Nanobody design against a Bathyarchaeota RidA family protein

The target is a RidA family protein from an unclassified Candidatus Bathyarchaeota archaeon, possibly a single domain of it. The site is a helical face bearing both positive and negative charges, along with loops near the N-terminus. All structures and binding outcomes here are computational predictions, untested by experiment.

Target sequence: MSRKVIAPGDLISGAVVVGNLVFTAGMTGGSGDTETQIRNTFKRLKEVLEKAGTSLENVVKATVYLKDLSDREKYLNKIWKEMFPKNPPARTCIEVGLAGDTRVEIEMVAVIPEK

Starting nanobody: QVQLQESGGGLVQPGGSLRLSCAASGSDSEFSDEGWYRQDPGKGRELVALIFQSGFTDYAGSVKGRFTISRDNAKNTVYLEMSSLKPEDTAVYYCNADDFVGPEILGEFWGQGTQVTVSS

Computed backbone of the complex, before any changes:
């Protein structure tokens, strides 16, 4: 299987493509309140997936890291339904320590559709 | 130092049109994405329209079909064409530009805002 790097940074690539699978880095949402951070995280994931030749509708697995698990019911689930209105991916969502003011980090696995 | 300057706001009647502009200065490279947000007093900023470096665009559901975002790279300027304006569109509109590499956020930049008021 071929290996392709998407949006490489100094230490971490935005995503890596192996065959028809895309593995994104964990993305965060920058500054702002929790809802803002979640929406910005999706913005960055959309861009990386698009650069890899796929989209949110082709995401098969997502892992969500929350600073405070109560944010899942308060903010995440509503936004999740907006972003995945049909056939949502498998999701793991857990509470963990995140650096500084970071409330959320998300990583995704997507498929690149066959032609 | 990156600076964003909005212009084009003002008072308009319902059904009218406005064009907002956001000129960027002080940057040697393209941003990863640029966009427009709006804010009512006492509320958070909401995304209105987004344009990525790739040219892909995204819009809030409430403005789809009425607003168009575009970029003129020669002028380093992003535009928001607003049509069929409604009183609900009344807000301060902020230009935003973000720059990132891989998962690292290199910068988040905001203009000072321009008022749009839709009222008879």
């Amino acid at each position: 299987m071929s290996r392709k790097v998407i949006a490489p940074g100094d230490l971490i690539s935005g995503a890596v493509v192996v065959g028809n699978l895309v593995f994104t880095a964990g993305m965060t949402g920058g500054s702002g309140d929790t809802e803002t951070q979640i929406r910005n995280t999706f913005k960055r994931l959309k861009e990386v997936l698009e650069k890899a030749g796929t989209s949110l509708e082709n995401v098969v697995k997502a892992t969500v890291y929350l600073k405070d698990l109560s944010d899942r019911e308060k903010y995440l689930n509503k936004i999740w339904k907006e972003m995945f209105p049909k056939n949502p991916p498998a999701r793991t969502c857990i509470e963990v320590g995140l650096a500084g003011d970071t409330r959320v980090e998300i990583e995704m696995v997507a498929v690149i559709p066959e032609k | 130092q990156v600076q964003l300057q909005e212009s084009g706001g003002g008072l308009v009647q319902p059904g009218g049109s406005l064009r907002l502009s956001c000129a960027a200065s002080g940057s040697d490279s393209e941003f990863s994405d640029e966009g427009w947000y709006r804010q009512d007093p006492g509320k958070g900023r909401e995304l209105v329209a987004l344009i990525f470096q790739s040219g892909f665009t995204d819009y809030a559901g409430s403005v789809k079909g009425r607003f168009t975002i575009s970029r003129d790279n020669a002028k380093n300027t992003v535009y928001l064409e607003m049509s069929s304006l409604k009183p609900e569109d009344t807000a301060v509109y902020y230009c935003n530009a973000d720059d990132f590499v891989g998962p690292e956020i290199l910068g988040e930049f905001w203009g000072q805002g321009t008022q749009v008021t839709v009222s008879s």

Numbering runs sequentially along each chain, without an antibody scheme. Mutations are always in the binder, and each variant is built on and compared with the template, the best design so far. At the start, binder Asp33 and Asp98 form salt bridges with target Lys43, and binder Asp58 with target Lys46.

Variant 1. Phe52Tyr with Ile105Val makes predicted binding much weaker. In the template, Phe52 in CDR2 lies against target Lys43 and Glu47, and Ile105 in CDR3 against target Arg44. One mutation adds a hydroxyl and the other shortens a hydrophobic side chain, but the variant cannot be placed reliably enough to tell which matters.

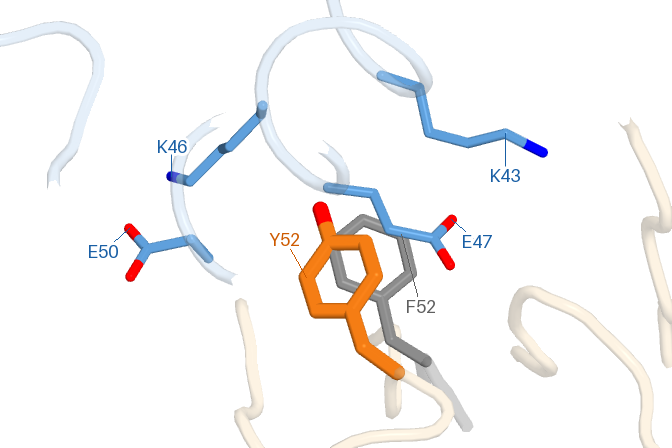
Phe52Tyr near target Lys43, Lys46, Glu47 and Glu50, with the old side chain gray, the new one orange and target residues blue. Dashes in these pictures mark polar contacts in a single prediction; the description keeps to bonds found in a majority of the models.

Variant 2. With Asp33Trp and Phe100Tyr, predicted binding is far weaker. Tryptophan puts a bulky ring in CDR1 where aspartate paired with target Lys43, while tyrosine enlarges the CDR3 ring resting on target Arg44 and Glu47. Crowding is possible at either position, though the modelled placement is too uncertain to show it.

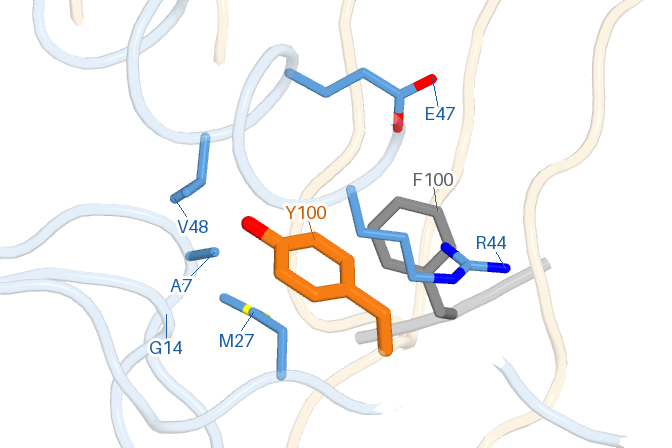
Phe100Tyr with target Met27, Arg44, Glu47 and Val48.

Variant 3. Phe52Tyr and Phe100Leu also leave predicted binding much weaker, with no dependable docking. Both rings that touch target Glu47 change at once. Leucine keeps position 100 hydrophobic but lacks a flat face to lay along target Arg44, which may contribute.

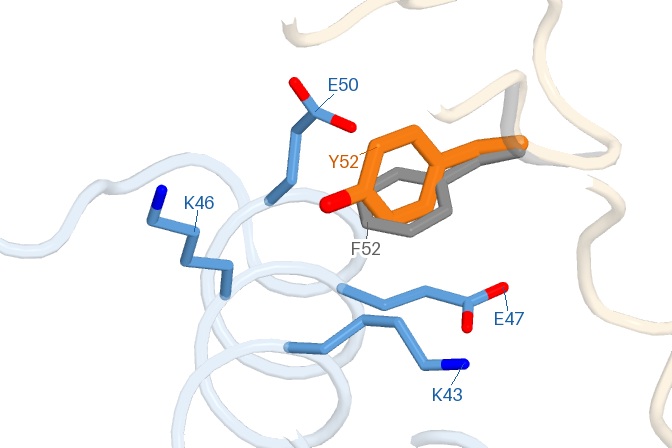
Phe52Tyr near target Lys43, Lys46, Glu47 and Glu50, with the variant overlaid on the template's pose.

Variant 4. Ser32Arg plus Phe52Lys gives far weaker predicted binding. Ser32 in CDR1 only grazes target Glu47, and either new positive charge could in principle pair with that acid. No reliable complex emerges, perhaps because lysine gives up the ring and brings a like charge toward target Lys43.

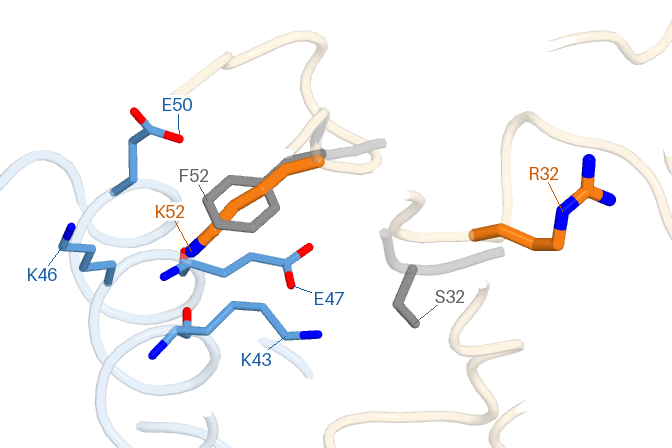
Phe52Lys and Ser32Arg near target Lys43, Lys46, Glu47 and Glu50, with the variant overlaid on the template's pose.

Variant 5. For Phe100Trp with Gly102Trp, predicted binding is weaker. The template's Phe100 sits against target Arg44, and the backbone of Gly102 hydrogen-bonds to the same arginine. A pair of tryptophans may be too bulky for this part of CDR3, although their placement is unresolved.

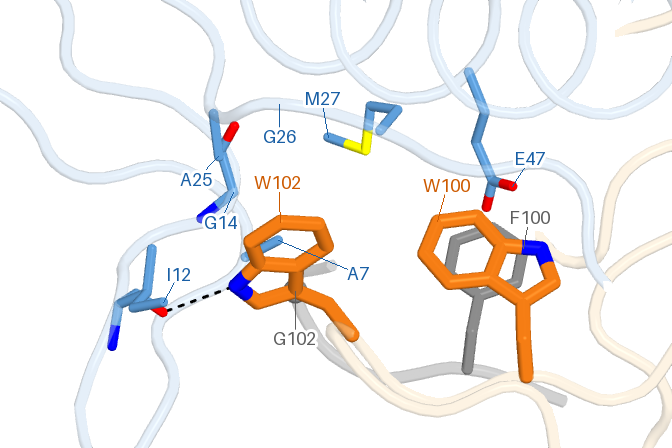
Gly102Trp and Phe100Trp with target Ala7, Ile12, Met27 and Glu47.

Variant 6. Phe56Tyr and Gly102Ala together yield weaker predicted binding. Tyrosine adds a hydroxyl to the CDR2 ring touching target Glu50, and alanine adds a methyl where the CDR3 backbone meets target Arg44. The binder's position becomes uncertain, and the contacts do not explain why such small changes cost it.

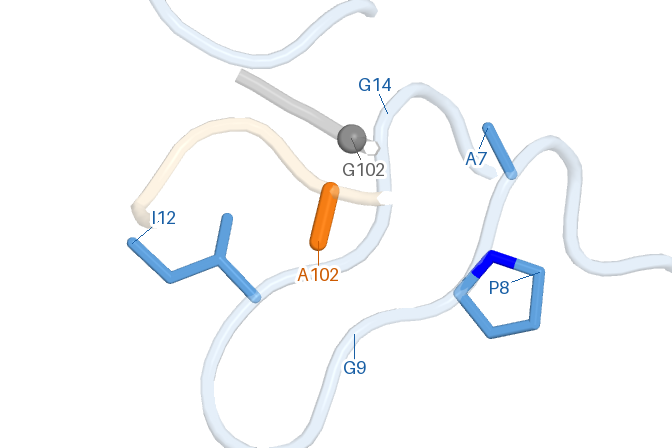
Gly102Ala beside target Ala7, Pro8, Gly9 and Ile12.

Variant 7. Combining Phe100Asn and Glu104Asp makes predicted binding much weaker, and no trustworthy complex results. Binder Glu104 only brushes target Arg44, whereas Phe100 lies against both that residue and target Glu47. Exchanging the ring for a small polar amide therefore seems the likelier cause.

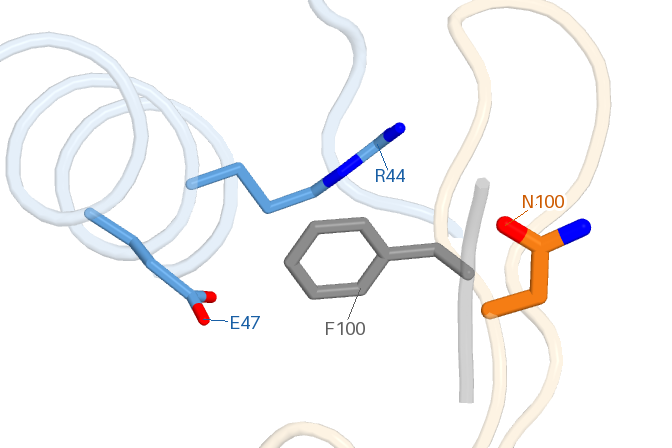
Phe100Asn near target Arg44 and Glu47, with the variant overlaid on the template's pose.

Variant 8. With Gly102Ser and Gly107Leu, predicted binding is stronger, and this becomes the template. The binder shifts on the target. Position 102 loses its backbone hydrogen bond to target Arg44, and the serine lightly touches the target's Ala7, Pro8 and Gly9 loop. Position 107 has no lasting contact before or after. Framework Tyr37 gains a hydrogen bond to target Asn40 and binder Ser32 settles against target Glu47, while framework Glu46 comes near a like charge, target Asp33. In CDR2, Phe52 leaves target Glu47, Phe56 leaves target Glu50, and Asp58 trades its salt bridge to target Lys46 for one to Arg39. Replacing the flexible glycines may favor this new seating, but neither mutation can be credited alone.

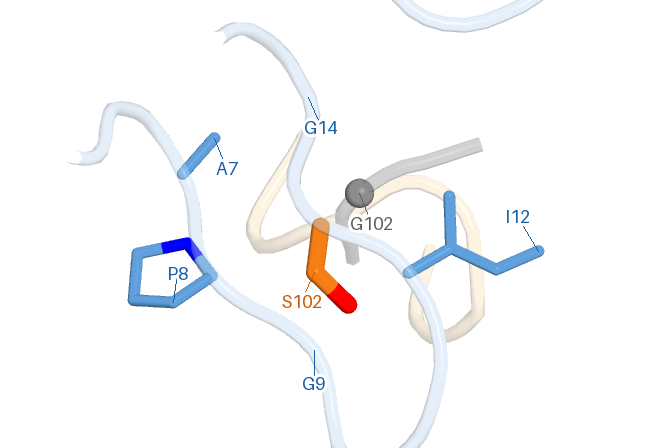
Gly102Ser beside target Ala7, Pro8, Gly9 and Ile12.

Variant 9. Phe52Pro with Tyr59Pro leaves predicted binding far weaker and the docking unresolved. In the template, Phe52 covers target Lys43 and Lys46, and the backbone of binder Tyr59 hydrogen-bonds to target Arg39. Proline restricts the backbone and lacks an amide hydrogen, so the substitutions could distort CDR2 as well as remove the ring contact.

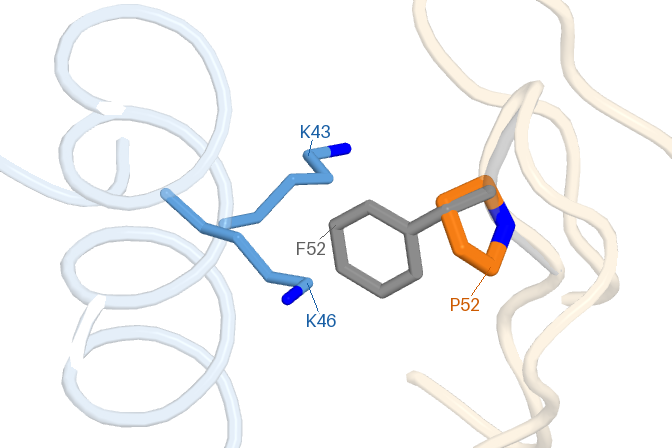
Phe52Pro near target Lys43 and Lys46, with the variant overlaid on the template's pose.

Variant 10. Ser54Ala, Phe100Ile and Pro103Arg give much weaker predicted binding. Ser54 in CDR2 is marginal, just reaching target Lys46 and Glu50. In CDR3, however, Phe100 now nestles against target Met27, Arg44 and Val48, and Pro103 against target Ile12, Ser13 and Gly14. A branched side chain and a long charged one probably fit these largely nonpolar surfaces poorly, though no reliable structure confirms it.

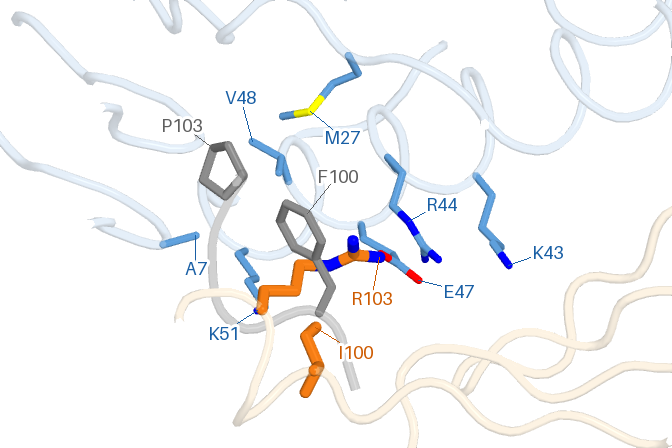
Phe100Ile and Pro103Arg near target Ala7, Met27, Arg44 and Val48, with the variant overlaid on the template's pose.

Variant 11. After Phe56Gly and Asp58Leu, predicted binding is weaker. Glycine gives up the ring's contact with target Lys46 and only skims target Glu50. Leucine touches target Lys46 and Met83 and removes a charge near target Glu82, but cannot keep the salt bridge to target Arg39. Binder Phe52 and Ser54 gain contacts with target Glu50, while CDR1 loses packing against target Lys43 and Glu47. The new contacts apparently do not repay the losses.

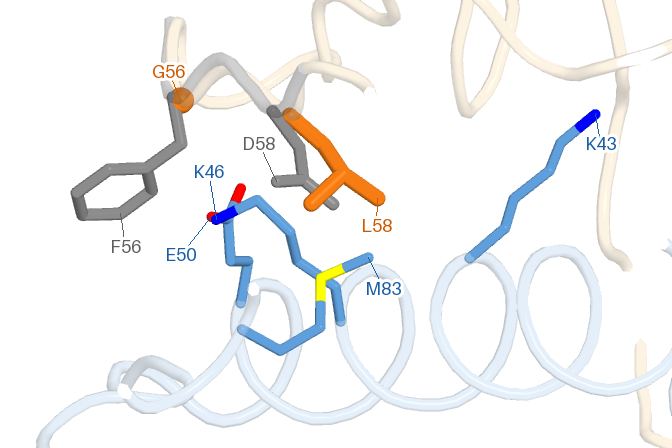
Asp58Leu and Phe56Gly with target Lys43, Lys46, Glu50 and Met83, with the old binder overlaid on the new pose.

Variant 12. Asp33Asn with Phe52Tyr produces stronger predicted binding, and both mutations are carried forward. Binder Asp33 had salt bridges to target Lys43 and Arg44 but sat close to the like charge of target Glu47. Asparagine gives up the bridges, stays against Lys43 and hydrogen-bonds to Glu47, suggesting that a neutral amide suits this mix of charges. Tyr52 touches the same target lysines as phenylalanine, so tyrosine is tolerated in this setting. Binder Phe100 loses a backbone hydrogen bond to target Lys51, and binder Asp98 now lies near target Glu47.

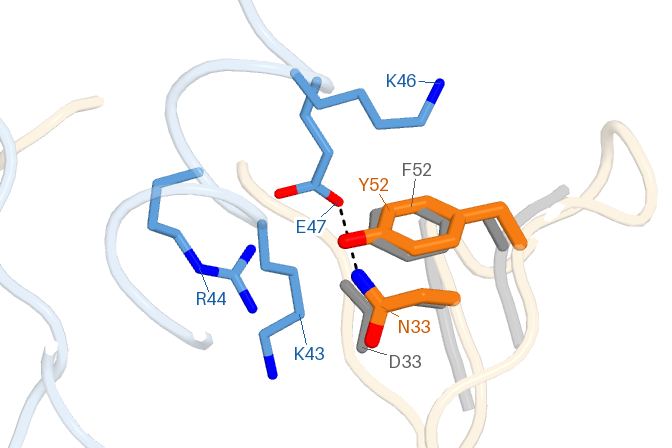
Asp33Asn and Phe52Tyr with target Lys43, Arg44, Lys46 and Glu47.

Variant 13. Tyr52Phe and Glu104Asp make predicted binding stronger again, giving the next template. The restored Phe52 reaches target Glu47 as well as Lys43 and Lys46, and binder Phe100 regains its bond to target Lys51. Glu104 had hydrogen-bonded to the backbone of target Asp10, Leu11 and Ile12. The shorter aspartate keeps only the Asp10 bond and contact with target Gly9, so its contacts alone do not explain the gain.

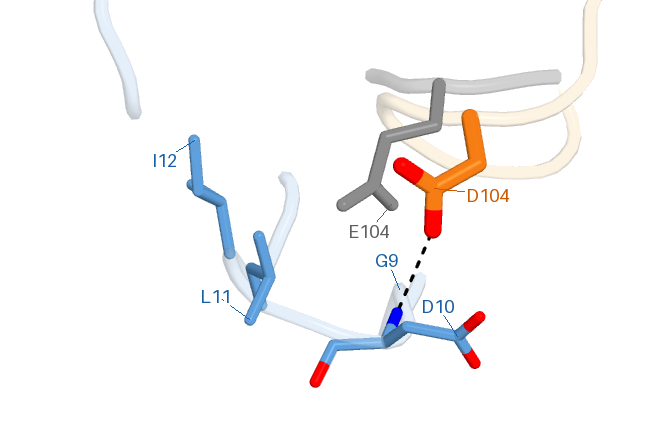
Glu104Asp beside target Gly9, Asp10, Leu11 and Ile12.

Variant 14. With Asn33Val and Pro103Val, predicted binding is much weaker. Val33 still touches target Lys43, but its side chain cannot hydrogen-bond to target Glu47. Val103 keeps target Ile12 and adds a backbone bond to target Ala7, yet loses target Ser13 and Gly14. Binder Phe56 newly meets target Met83, and binder Asn96 bonds to target Lys43. These additions seem not to offset losing the polar amide and the proline's rigid fit.

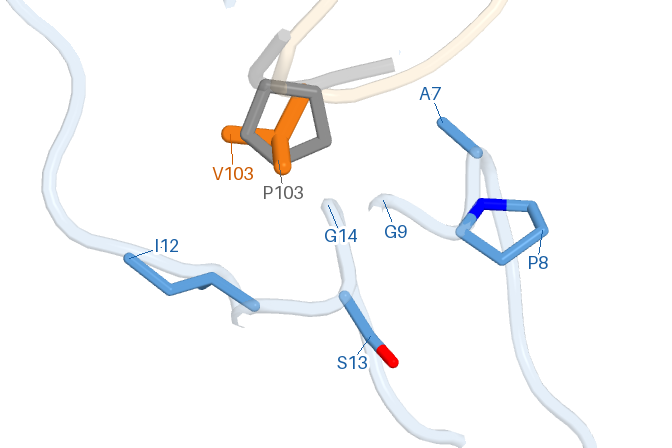
Pro103Val with target Ala7, Ile12, Ser13 and Gly14.

Variant 15. Glu34Met, Asp99Glu and Ser102Asn bring stronger predicted binding, and all three enter the template. Where serine only skimmed target Ala7, Pro8 and Gly9, Asn102 fits against them and hydrogen-bonds to the Pro8 backbone. Glu99 only grazes the target, shedding both aspartate's salt bridge to target Lys51 and its close approach to target Glu47. Position 34 has no consistent contact either way, and binder Ser32 loses its packing against Glu47. The asparagine offers the clearest explanation, but is not tested alone.

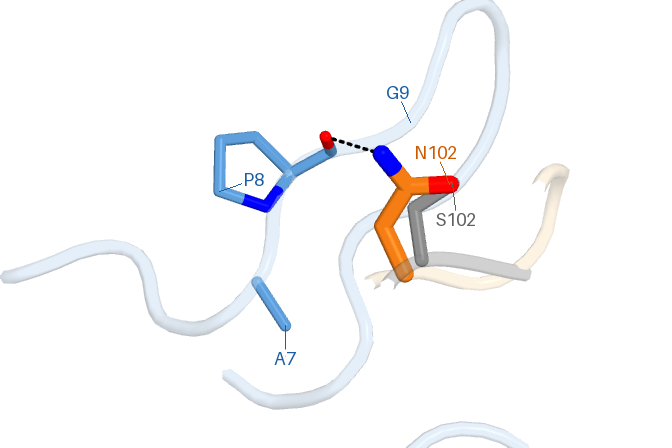
Ser102Asn beside target Ala7, Pro8 and Gly9.

Variant 16. Asp58Glu with Glu99Asn gives far weaker predicted binding and no reliable placement. Binder Asp58 bridges to target Arg39 and touches target Met83, with target Glu82 nearby. A longer acid might misalign the bridge or approach that like charge. Glu99 has only faint contacts, but removing its charge could also matter.

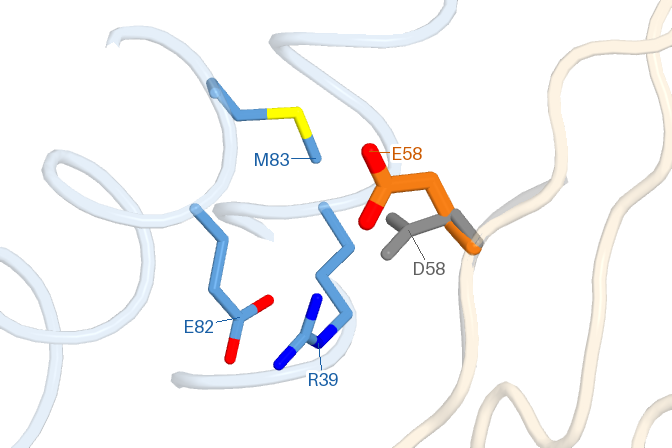
Asp58Glu near target Arg39, Glu82 and Met83, with the variant overlaid on the template's pose.

Variant 17. For Phe56Arg and Val101Leu, predicted binding is much weaker. Arginine replaces a ring lying on target Lys46 with a positive charge that the lysine could repel. Leucine enlarges a CDR3 residue that hardly reaches target Ala7. With the docking uncertain, repulsion remains only a plausible reason.

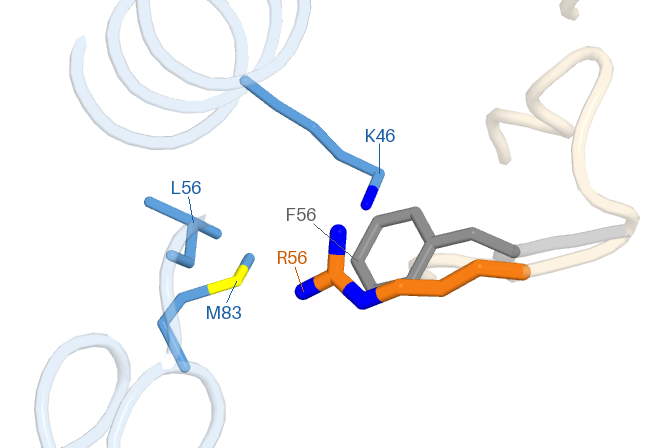
Phe56Arg near target Lys46, Leu56 and Met83, with the variant overlaid on the template's pose.

Variant 18. Phe52Leu plus Asn102Thr makes predicted binding weaker. Leu52 keeps target Lys43 and Lys46 but no longer reaches Glu47. Thr102 touches target Pro8 and Gly9 but loses Ala7 and the backbone hydrogen bond. Binder Ser32 also loses a hydrogen bond to target Glu47, and framework Tyr37 loses its packing on target Asn40 and its bond to target Lys43. Both replacements appear to fall short of their partners' reach.

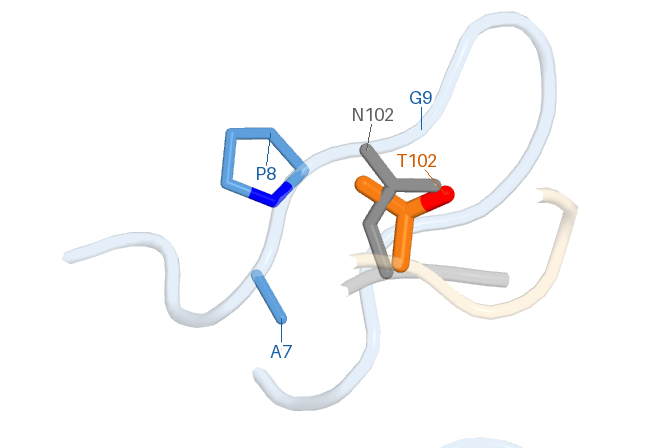
Asn102Thr beside target Ala7, Pro8 and Gly9.

The best design is variant 15, with a confidently modelled interface and much stronger predicted binding than the start. It carries Asp33Asn, Glu34Met, Asp99Glu, Gly102Asn, Glu104Asp and Gly107Leu.

Final nanobody: QVQLQESGGGLVQPGGSLRLSCAASGSDSEFSNMGWYRQDPGKGRELVALIFQSGFTDYAGSVKGRFTISRDNAKNTVYLEMSSLKPEDTAVYYCNADEFVNPDILLEFWGQGTQVTVSS

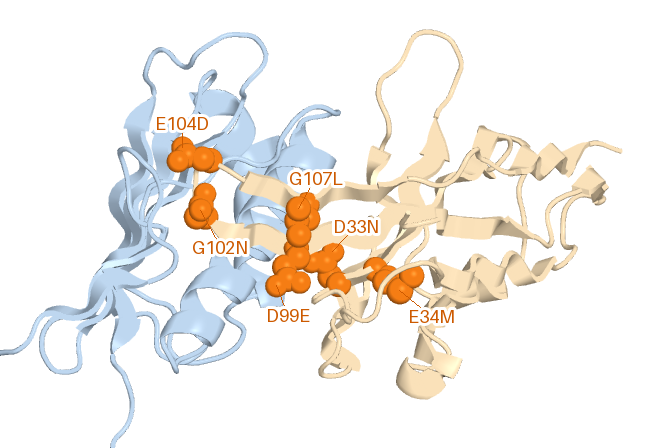
The final complex, with the target pale blue, the binder pale orange and side chains that differ from the start as orange spheres.

Because every variant combines mutations, preferences at single positions are inferences. On the target's helical face, the predictions favor aromatic rings laid along the long charged side chains: binder Phe52 on target Lys43, Lys46 and Glu47, binder Phe56 on Lys46, and binder Phe100 between target Met27, Arg44 and Val48. They favor short acids for salt bridges, binder Asp58 to target Arg39 and binder Asp98 to target Lys43 and Arg44. Near target Glu47 they favor uncharged polar residues, binder Ser32 and Asn33. The framework contributes too, with Tyr37 bonding to target Asn40 and Lys43, Leu47 against target Thr36 and Arg39, and Lys64 pairing with target Glu82.

At the target's N-terminal loops, the predictions favor binder Asn102 and Asp104, which hydrogen-bond to the backbone of target Pro8 and Asp10, with a compact Pro103 against target Ile12 to Gly14. They disfavor replacing binder Phe100, Pro103 or Asp58, losing the ring at 52 or 56, putting positive charge beside the target's lysines, and placing hydrophobic side chains at binder positions 33 and 102.